# Side-chain changes in a minibinder against a Lachnospiraceae ASCH domain-containing protein

The target is an ASCH domain-containing protein from Lachnospiraceae.

Target sequence: MIRPILFNTDMVKSILDGRKTVTRRCVKAKSKNACGFYVTFRKSDNAFMGVYDYDENEMQYDNQQTQPAYPGDILWARETWRVGAWDIQNQMIVFDYKDGTCGELTYIHDRELLERLVNQSREDAQKAGCKYNGADFIWKKGKSPCRWHPSIHMSKEAARIWLKVTDVRVERLQDISGMDVLKEGVNSHVHPEADYFDMNQREMFQSLWNSTIDKKQIDTYGWEANPWVWVIEFERCERPESEV

Starting binder sequence: SIKDEGPWTSFQLNGKTVEVPFTEEDTEDNPEAAFSRAIVISGGISSSVDSLSESEKKVVRLIIKLALKRFN

A model of the two together, with the target as the first chain:
Amino acid sequence: MIRPILFNTDMVKSILDGRKTVTRRCVKAKSKNACGFYVTFRKSDNAFMGVYDYDENEMQYDNQQTQPAYPGDILWARETWRVGAWDIQNQMIVFDYKDGTCGELTYIHDRELLERLVNQSREDAQKAGCKYNGADFIWKKGKSPCRWHPSIHMSKEAARIWLKVTDVRVERLQDISGMDVLKEGVNSHVHPEADYFDMNQREMFQSLWNSTIDKKQIDTYGWEANPWVWVIEFERCERPESEV
Amino acid sequence: SIKDEGPWTSFQLNGKTVEVPFTEEDTEDNPEAAFSRAIVISGGISSSVDSLSESEKKVVRLIIKLALKRFN
Repeated sequence: MIRPILFNTDMVKSILDGRKTVTRRCVKAKSKNACGFYVTFRKSDNAFMGVYDYDENEMQYDNQQTQPAYPGDILWARETWRVGAWDIQNQMIVFDYKDGTCGELTYIHDRELLERLVNQSREDAQKAGCKYNGADFIWKKGKSPCRWHPSIHMSKEAARIWLKVTDVRVERLQDISGMDVLKEGVNSHVHPEADYFDMNQREMFQSLWNSTIDKKQIDTYGWEANPWVWVIEFERCERPESEV
Repeated sequence: SIKDEGPWTSFQLNGKTVEVPFTEEDTEDNPEAAFSRAIVISGGISSSVDSLSESEKKVVRLIIKLALKRFN
């Protein structure tokens, strides 16, 4: 199955550098009426069995959560983006990405989306006072005046990062090792063979994790709460042929 | 660790962590033995189910029954 996944710009850079091969996402109660969830493991091998929502008023509530991804799924990364250029006649847009990369001309199948993006971008160029050459606004490559769009609004056509899911598991957040922190894309200032490597890496990851958690939710999902997390392992892959 | 001793479940309850180890003798129609084995962790301090309110104990018993049903 093909699924979207959100990454901030630092995580995108880590993936592009080949450093990030795993991501952690909080386990949360999913059912609207759920009071919470519980996690279950098998005796023989400590294997993960499932995450289940519960409602304290139901005696036989069976609400096993679906996983955010399954091995073999293809993920496309949603990242912060902007319109960098366009060619309306050929229905193409160049997307810029927040890491500083400028994309190539990309065909936009949705004509209405193309027109909305171009019209909005012309408004941005006019407000920025961009030079007009008699036909359209112009600017230097990489200096687009167009607004940055949040990752949640990124369409699949603009995706440049495709990931094949290799493993999915559930862990307590604080069980992360120093080597796993490297796989999260966090560089080490300490050699992996040093006695305090795991401690140093876990401290760096604690700081990163807490920075991504809403202040109102830190008591529930912050590092000190040691929440349950989905651990999703992946590797980069090419855009699927169905998405060319 | 508790994870190595057999089937078990874990959940958050009012800022506390509850961990329940099960044995092969536990059944979904008799949750009291598993209930008495539950460990309640708050602020890094472990305690028994006696530290829970009556409404919290009801939730723990519910989850035990649900989890035991899944082990069958």

All structures and outcomes described here come from prediction, and none has been measured.

## Helix 2 and strand 1

The first design combines Phe11Leu in strand 1 of the binder with Ile63Asn in helix 2, and it ranks worse than the starting sequence. That sequence therefore remains the parent, meaning the best design so far, on which each new change is made. Both changes reduce hydrophobic surface, but neither binder can be placed reliably on the target, so contacts offer no explanation.

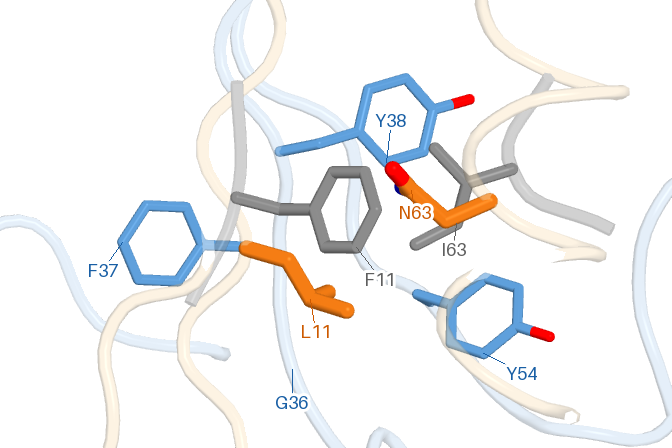
Ile63Asn and Phe11Leu, with old side chains in gray, new ones in orange, and target Gly36, Phe37, Tyr38 and Tyr54 in blue. Throughout, dashed lines are the polar contacts of just the one model drawn; the discussion ignores those that don't recur across predictions.

Val59Ala and Lys65Arg, both in helix 2, together score below the parent. One trims a hydrophobic side chain, while the other keeps a positive charge. The binding mode is still uncertain, and their effects cannot be separated.

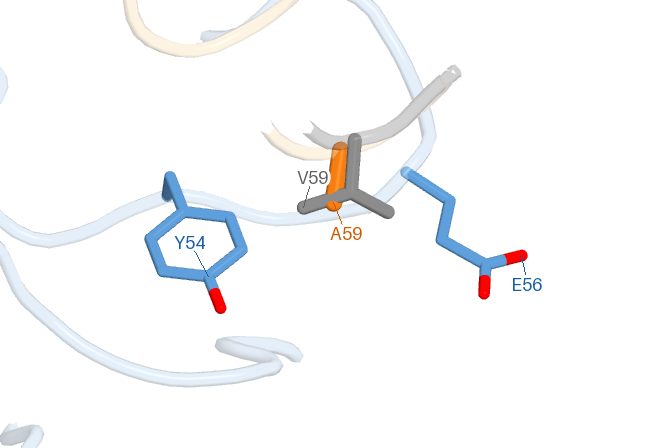
Val59Ala, shown with target Tyr54 and Glu56.

Ile63Gln on its own is predicted to be harmful. This suggests that a polar amide is a poor substitute for isoleucine in helix 2, although there is no dependable pose to show why.

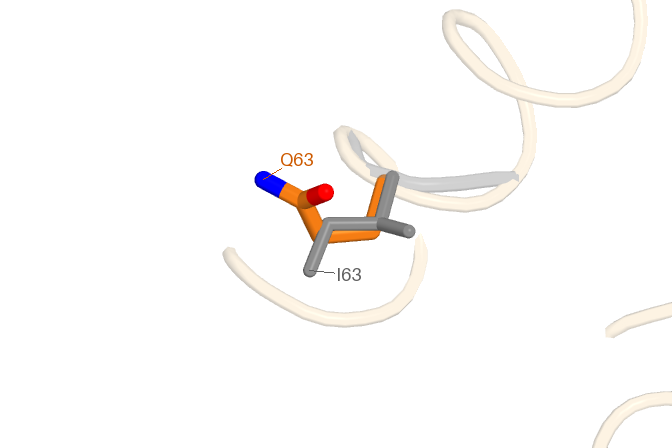
Ile63Gln, with the old binder overlaid on the new pose and no target residue near enough to draw.

Pairing Thr9Trp in strand 1 with Ile63Phe comes out behind in the prediction. The two large aromatic side chains do not settle the binder onto a defined site, and either could be responsible for the decline.

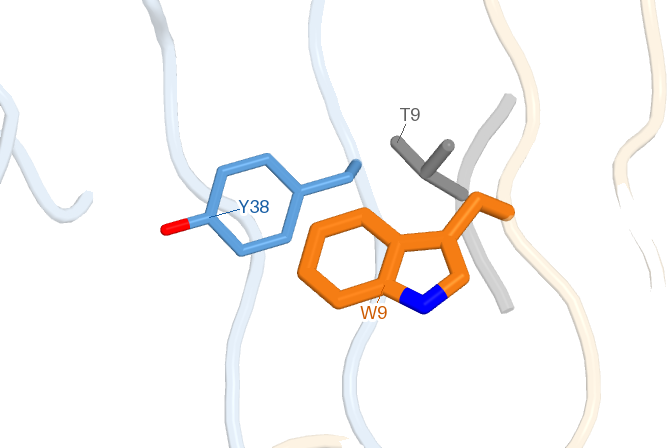
Thr9Trp and target Tyr38, with the old binder overlaid on the new pose.

## The loops and the hydrophobic face of helix 2

Gly6Lys, in the loop leading into strand 1, ranks better and becomes the parent. The binder now has a well-defined pose, although Lys6 only grazes target Lys43. So slight a contact between like charges hardly explains the gain. One possibility is that replacing a flexible glycine steadies the backbone at the start of the strand.

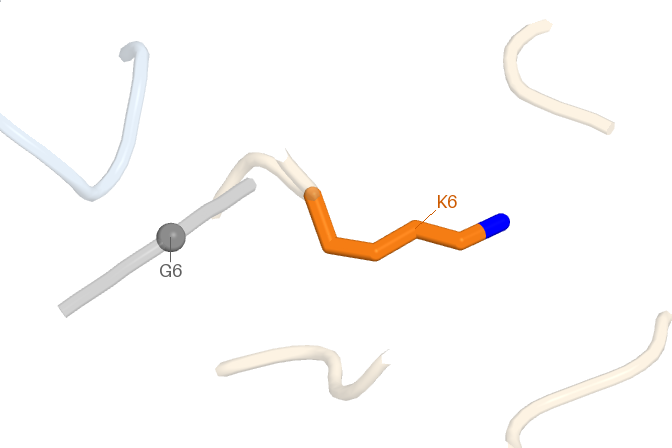
Gly6Lys, with the old binder overlaid on the new pose and no target residue within drawing range.

Phe71Lys, near the end of helix 2, scores below the new parent. The phenylalanine ring rests against target Thr40, Met49 and Tyr52, whereas the lysine design has no reliable placement. A flexible, charged side chain is probably a poor cover for this largely nonpolar patch, and Phe71 stays.

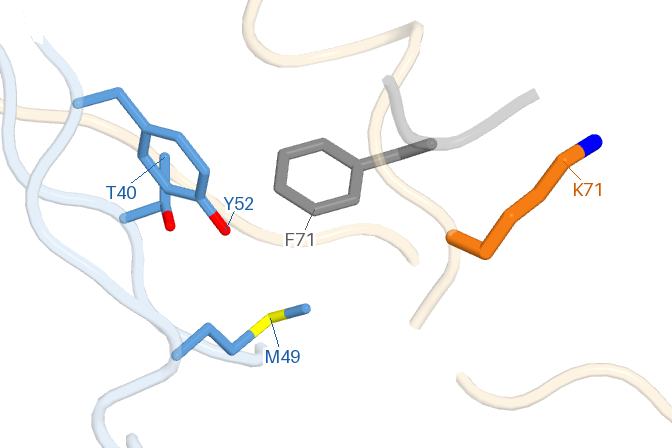
Phe71Lys beside target Thr40, Met49 and Tyr52.

With Ile63Leu, the design ranks far worse. The parent's Ile63 lies against target Tyr38 and Tyr54, and with leucine the binding mode becomes uncertain. The two side chains match in size and are both hydrophobic, but they branch at different carbons. The fit against the tyrosines therefore seems to depend on shape, consistent with the poorer ranking of the earlier designs carrying asparagine, glutamine or phenylalanine here.

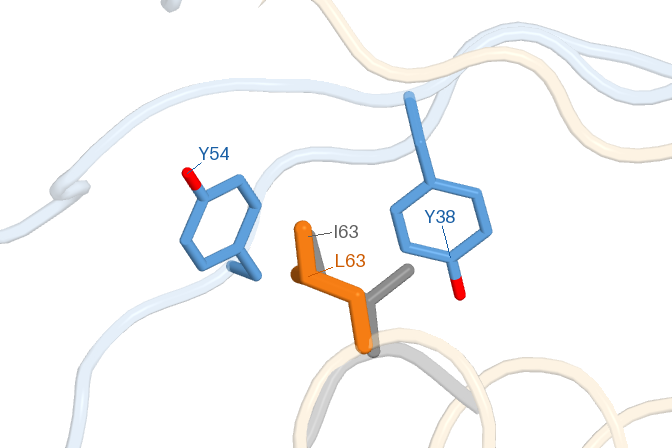
Ile63Leu beside target Tyr38 and Tyr54.

The loop change Asn14Ser is predicted to be harmful and is not kept. Neither residue makes a lasting contact with the target, so the interface does not account for the result.

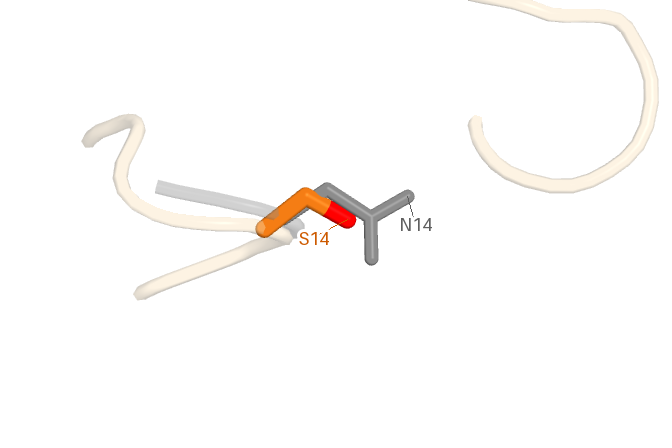
Asn14Ser, with no target residue close enough to be shown.

## Strand 1 and the target's acidic loop

Pro7Ile, in strand 1, comes out ahead and is carried forward. Proline only brushes target Thr40, Phe41, Arg42, Lys43 and Met49, while isoleucine packs against Thr40 and Met49. In helix 2, binder Leu62 also gains a contact with target Glu58, and binder Arg70 a hydrogen bond to target Asn63. Isoleucine plausibly helps both through nonpolar packing and by suiting a strand backbone better than proline does.

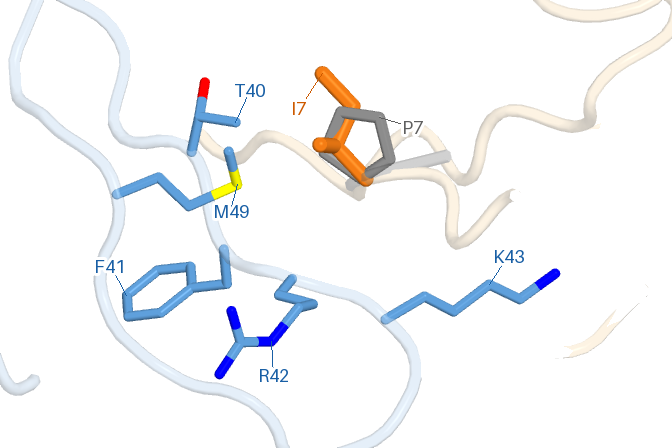
Pro7Ile among target Thr40, Phe41, Arg42, Lys43 and Met49.

Leu66Lys, in helix 2, ranks about level with the parent, which is retained. Leucine touches target Tyr38. Lysine instead lies along target Tyr54 and Asp62, forms salt bridges with Asp55 and Asp62, and hydrogen-bonds to the backbone of Asn57 and Gln60. Meanwhile, the bond from binder Arg70 to target Asn63 disappears. That loss, along with the cost of stripping water from charged groups, may offset the new interactions.

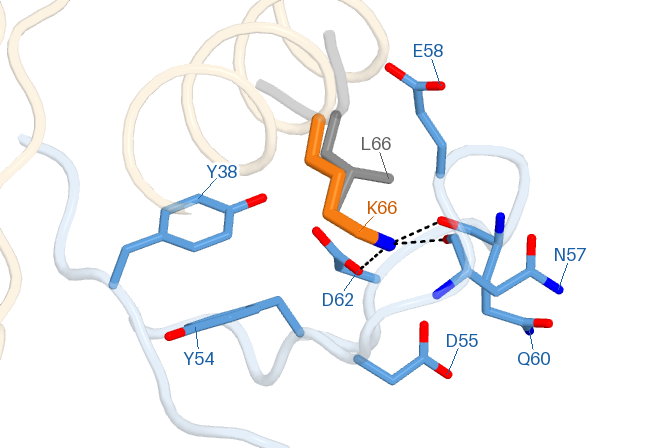
Leu66Lys with target Tyr38, Tyr54, Asp55, Asn57, Glu58, Gln60 and Asp62.

The design carrying Phe11Ser and Phe71Leu ranks worse. Binder Phe11 packs against target Tyr38, whereas serine merely skims Phe37, and Leu71 fails to hold the target's Thr40, Met49 and Tyr52. The pose shifts, with binder Asp4 replacing Lys6 as the backbone partner of target Lys43, and Lys6 moving to target Phe41. Binder Ile7 also loses target Thr40. The rings may help keep the strand in register, though their separate contributions are unresolved.

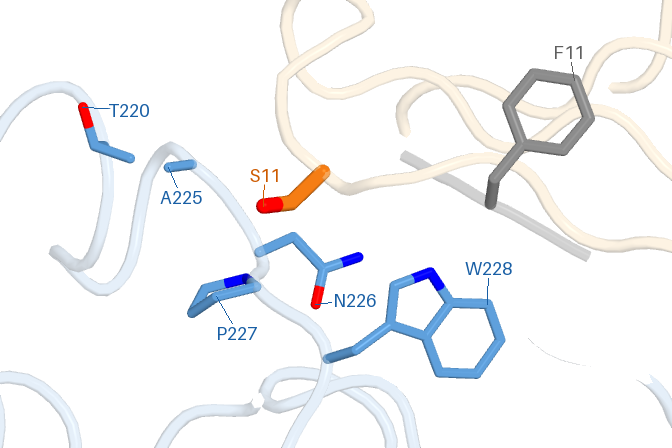
Phe11Ser with target Thr220, Ala225, Asn226, Pro227 and Trp228, the old binder being overlaid on the new pose.

Ile7Thr together with Leu66Tyr scores below the parent. Thr7 keeps the contact with target Thr40 but gives up Met49. Tyr66 lies against target Tyr38, Tyr54 and Met59 and hydrogen-bonds to the backbone of Asp55 and Glu58. Elsewhere, binder Glu5, Leu62 and Phe71 lose their packing with target Arg42, Glu58 and Met49, respectively. Uncovering Met49 may outweigh what the tyrosine adds, but neither change is tested alone.

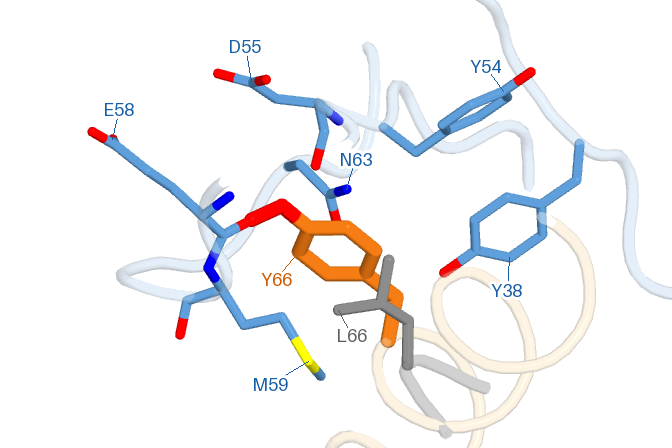
Leu66Tyr with target Tyr38, Tyr54, Asp55, Glu58, Met59 and Asn63.

Trp8Tyr and Thr9Ile, neighbors in strand 1, are jointly predicted to be helpful, and both enter the parent. Like tryptophan, Tyr8 pairs with the backbone of target Phe41, packs against Phe41 and Lys43, and hydrogen-bonds to Asn46. It also reaches Arg42. Ile9 exchanges threonine's hydrogen bonds, to target Thr40 and the Val39 backbone, for packing against Tyr38 and Thr40.

In the helix, binder Lys69 gains target Tyr61, while Leu66 loses target Tyr38 and Phe71 loses target Met49. Added nonpolar contact along the strand is a plausible source of the improvement, but the credit belongs to the pair.

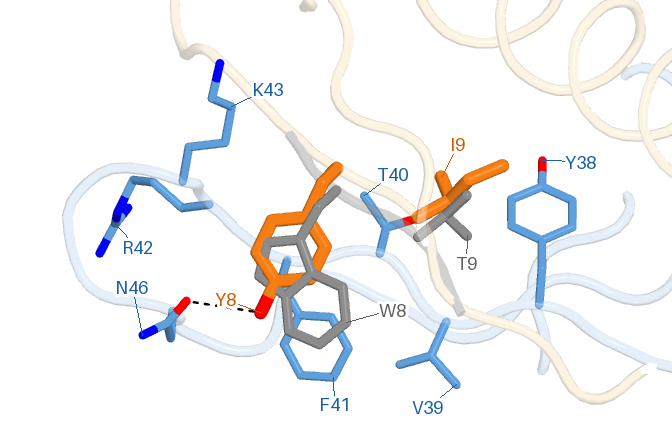
Trp8Tyr and Thr9Ile alongside target Tyr38 through Lys43 and Asn46.

## The N-terminal segment and the charged face of helix 2

Combining the loop change Glu5Gly with Leu66Lys gives a design that ranks better and becomes the parent. Glycine gives up the salt bridge to target Arg42 and makes no stable contact. Leu66, which at this stage touches target Tyr54 and Met59, gives way to a lysine that packs against Tyr54, Asn57 and Asp62. It again bridges to Asp55 and Asp62 and bonds to the backbone of Asn57 and Gln60.

Binder Lys69 adds contacts with target Met59 and Gln60, and Arg70 with target Tyr61, while binder Lys6, Ile7 and Ile9 each lose some packing. Since Leu66Lys alone is neutral in an earlier parent, the gain could come from Glu5Gly, from the combination, or from the altered strand making lysine more useful.

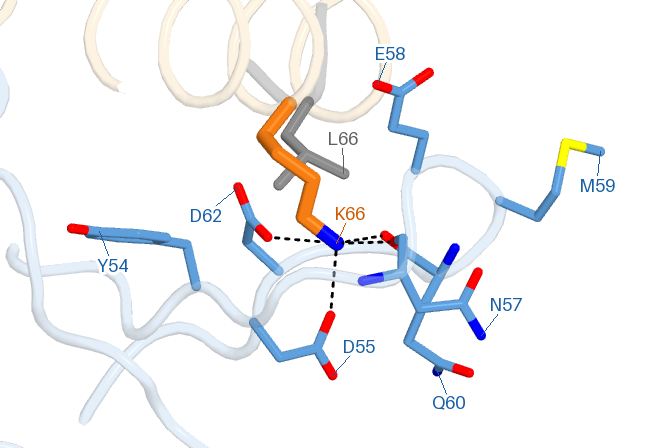
Leu66Lys with target Tyr54, Asp55, Asn57, Glu58, Met59, Gln60 and Asp62.

Lys6Arg is predicted to be harmless but brings no clear gain, so Lys6 stays. Both residues form the same backbone-to-backbone hydrogen bond with target Lys43. This fits the idea that position 6 contributes mainly through its main chain.

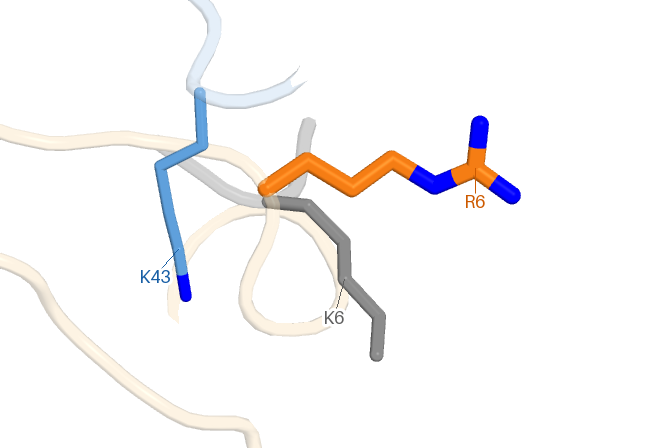
Lys6Arg next to target Lys43.

Gly5Asp with Lys65Val comes out behind the parent. Asp5 makes only glancing contact with target Arg42, without restoring a salt bridge. Val65 still touches target Glu58 but cannot pair with its charge as lysine does. Binder Lys6 and Ile9 regain some packing, while Tyr8, Lys69 and Arg70 lose some. The missing salt bridge at position 65 is a reasonable suspect, though the loss of glycine may also matter.

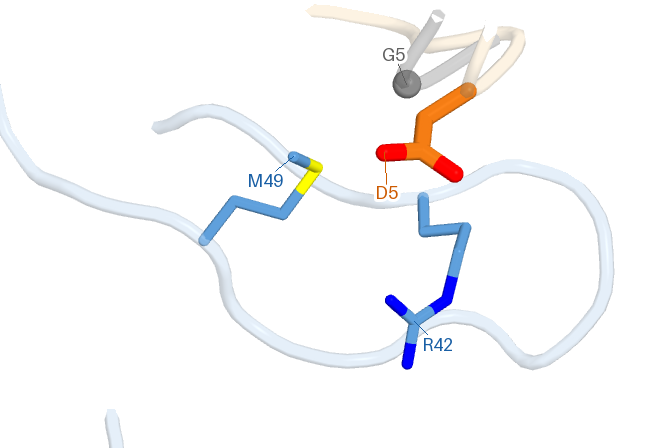
Gly5Asp with target Arg42 and Met49.

Ile9Leu, in strand 1, scores below the parent. Isoleucine packs against target Tyr38, and leucine reaches both Tyr38 and Tyr54, but in a different binder pose. Threonine and isoleucine both branch at the beta carbon, a feature that favors strands, so leucine may support the parent's strand pairing less well.

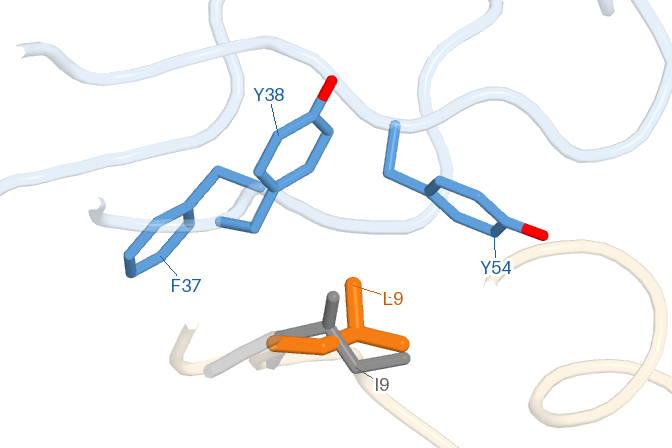
Ile9Leu with target Phe37, Tyr38 and Tyr54, the old binder being overlaid on the new pose.

## The whole interface

The best design overall carries Glu5Gly, Gly6Lys, Pro7Ile, Trp8Tyr, Thr9Ile and Leu66Lys. It ranks far better than the starting sequence, and its interface is predicted with confidence.

Final binder sequence: SIKDGKIYISFQLNGKTVEVPFTEEDTEDNPEAAFSRAIVISGGISSSVDSLSESEKKVVRLIIKKALKRFN

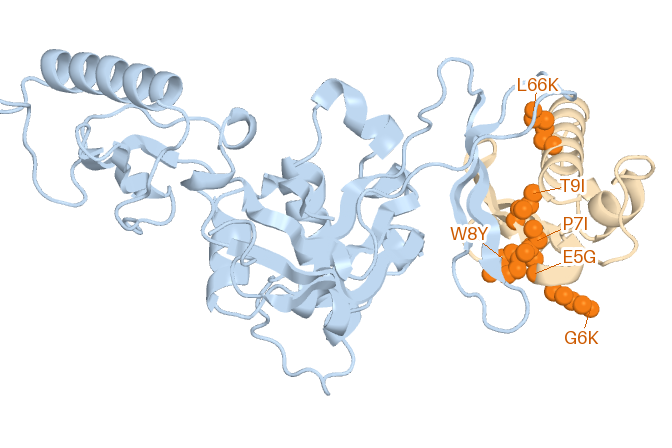
The final complex, with the target in pale blue, the binder in pale orange, and side chains that differ from the start as orange spheres.

The predictions favor a binder that lays a strand along the target, with backbone hydrogen bonds from binder positions 6, 8 and 10 to target Lys43, Phe41 and Val39. Lysine or arginine serves at position 6, and isoleucine at 7 covers target Met49. Tyrosine at 8 and isoleucine at 9 are favored as a pair.

They also favor close hydrophobic packing around target Tyr38, Thr40, Tyr52 and Tyr54, supplied by binder Phe11, Ile63, Ala67 and Phe71. Within this group, the evidence is most direct for isoleucine at 63 and phenylalanine at 71. Beside that patch, the preferred helix presents basic side chains to the target's acidic loop. Binder Lys65 pairs with target Glu58 and Lys66 with Asp55 and Asp62, while Lys69 and Arg70 rest against target Tyr61. Lys66, however, comes out ahead only together with Gly5.

The predictions argue against glycine at binder position 6, proline at 7, leucine at 9, serine at 14, lysine at 71, and replacing Ile63 even with leucine. Extra contacts do not by themselves improve the ranking, particularly when existing packing is lost or the pose moves.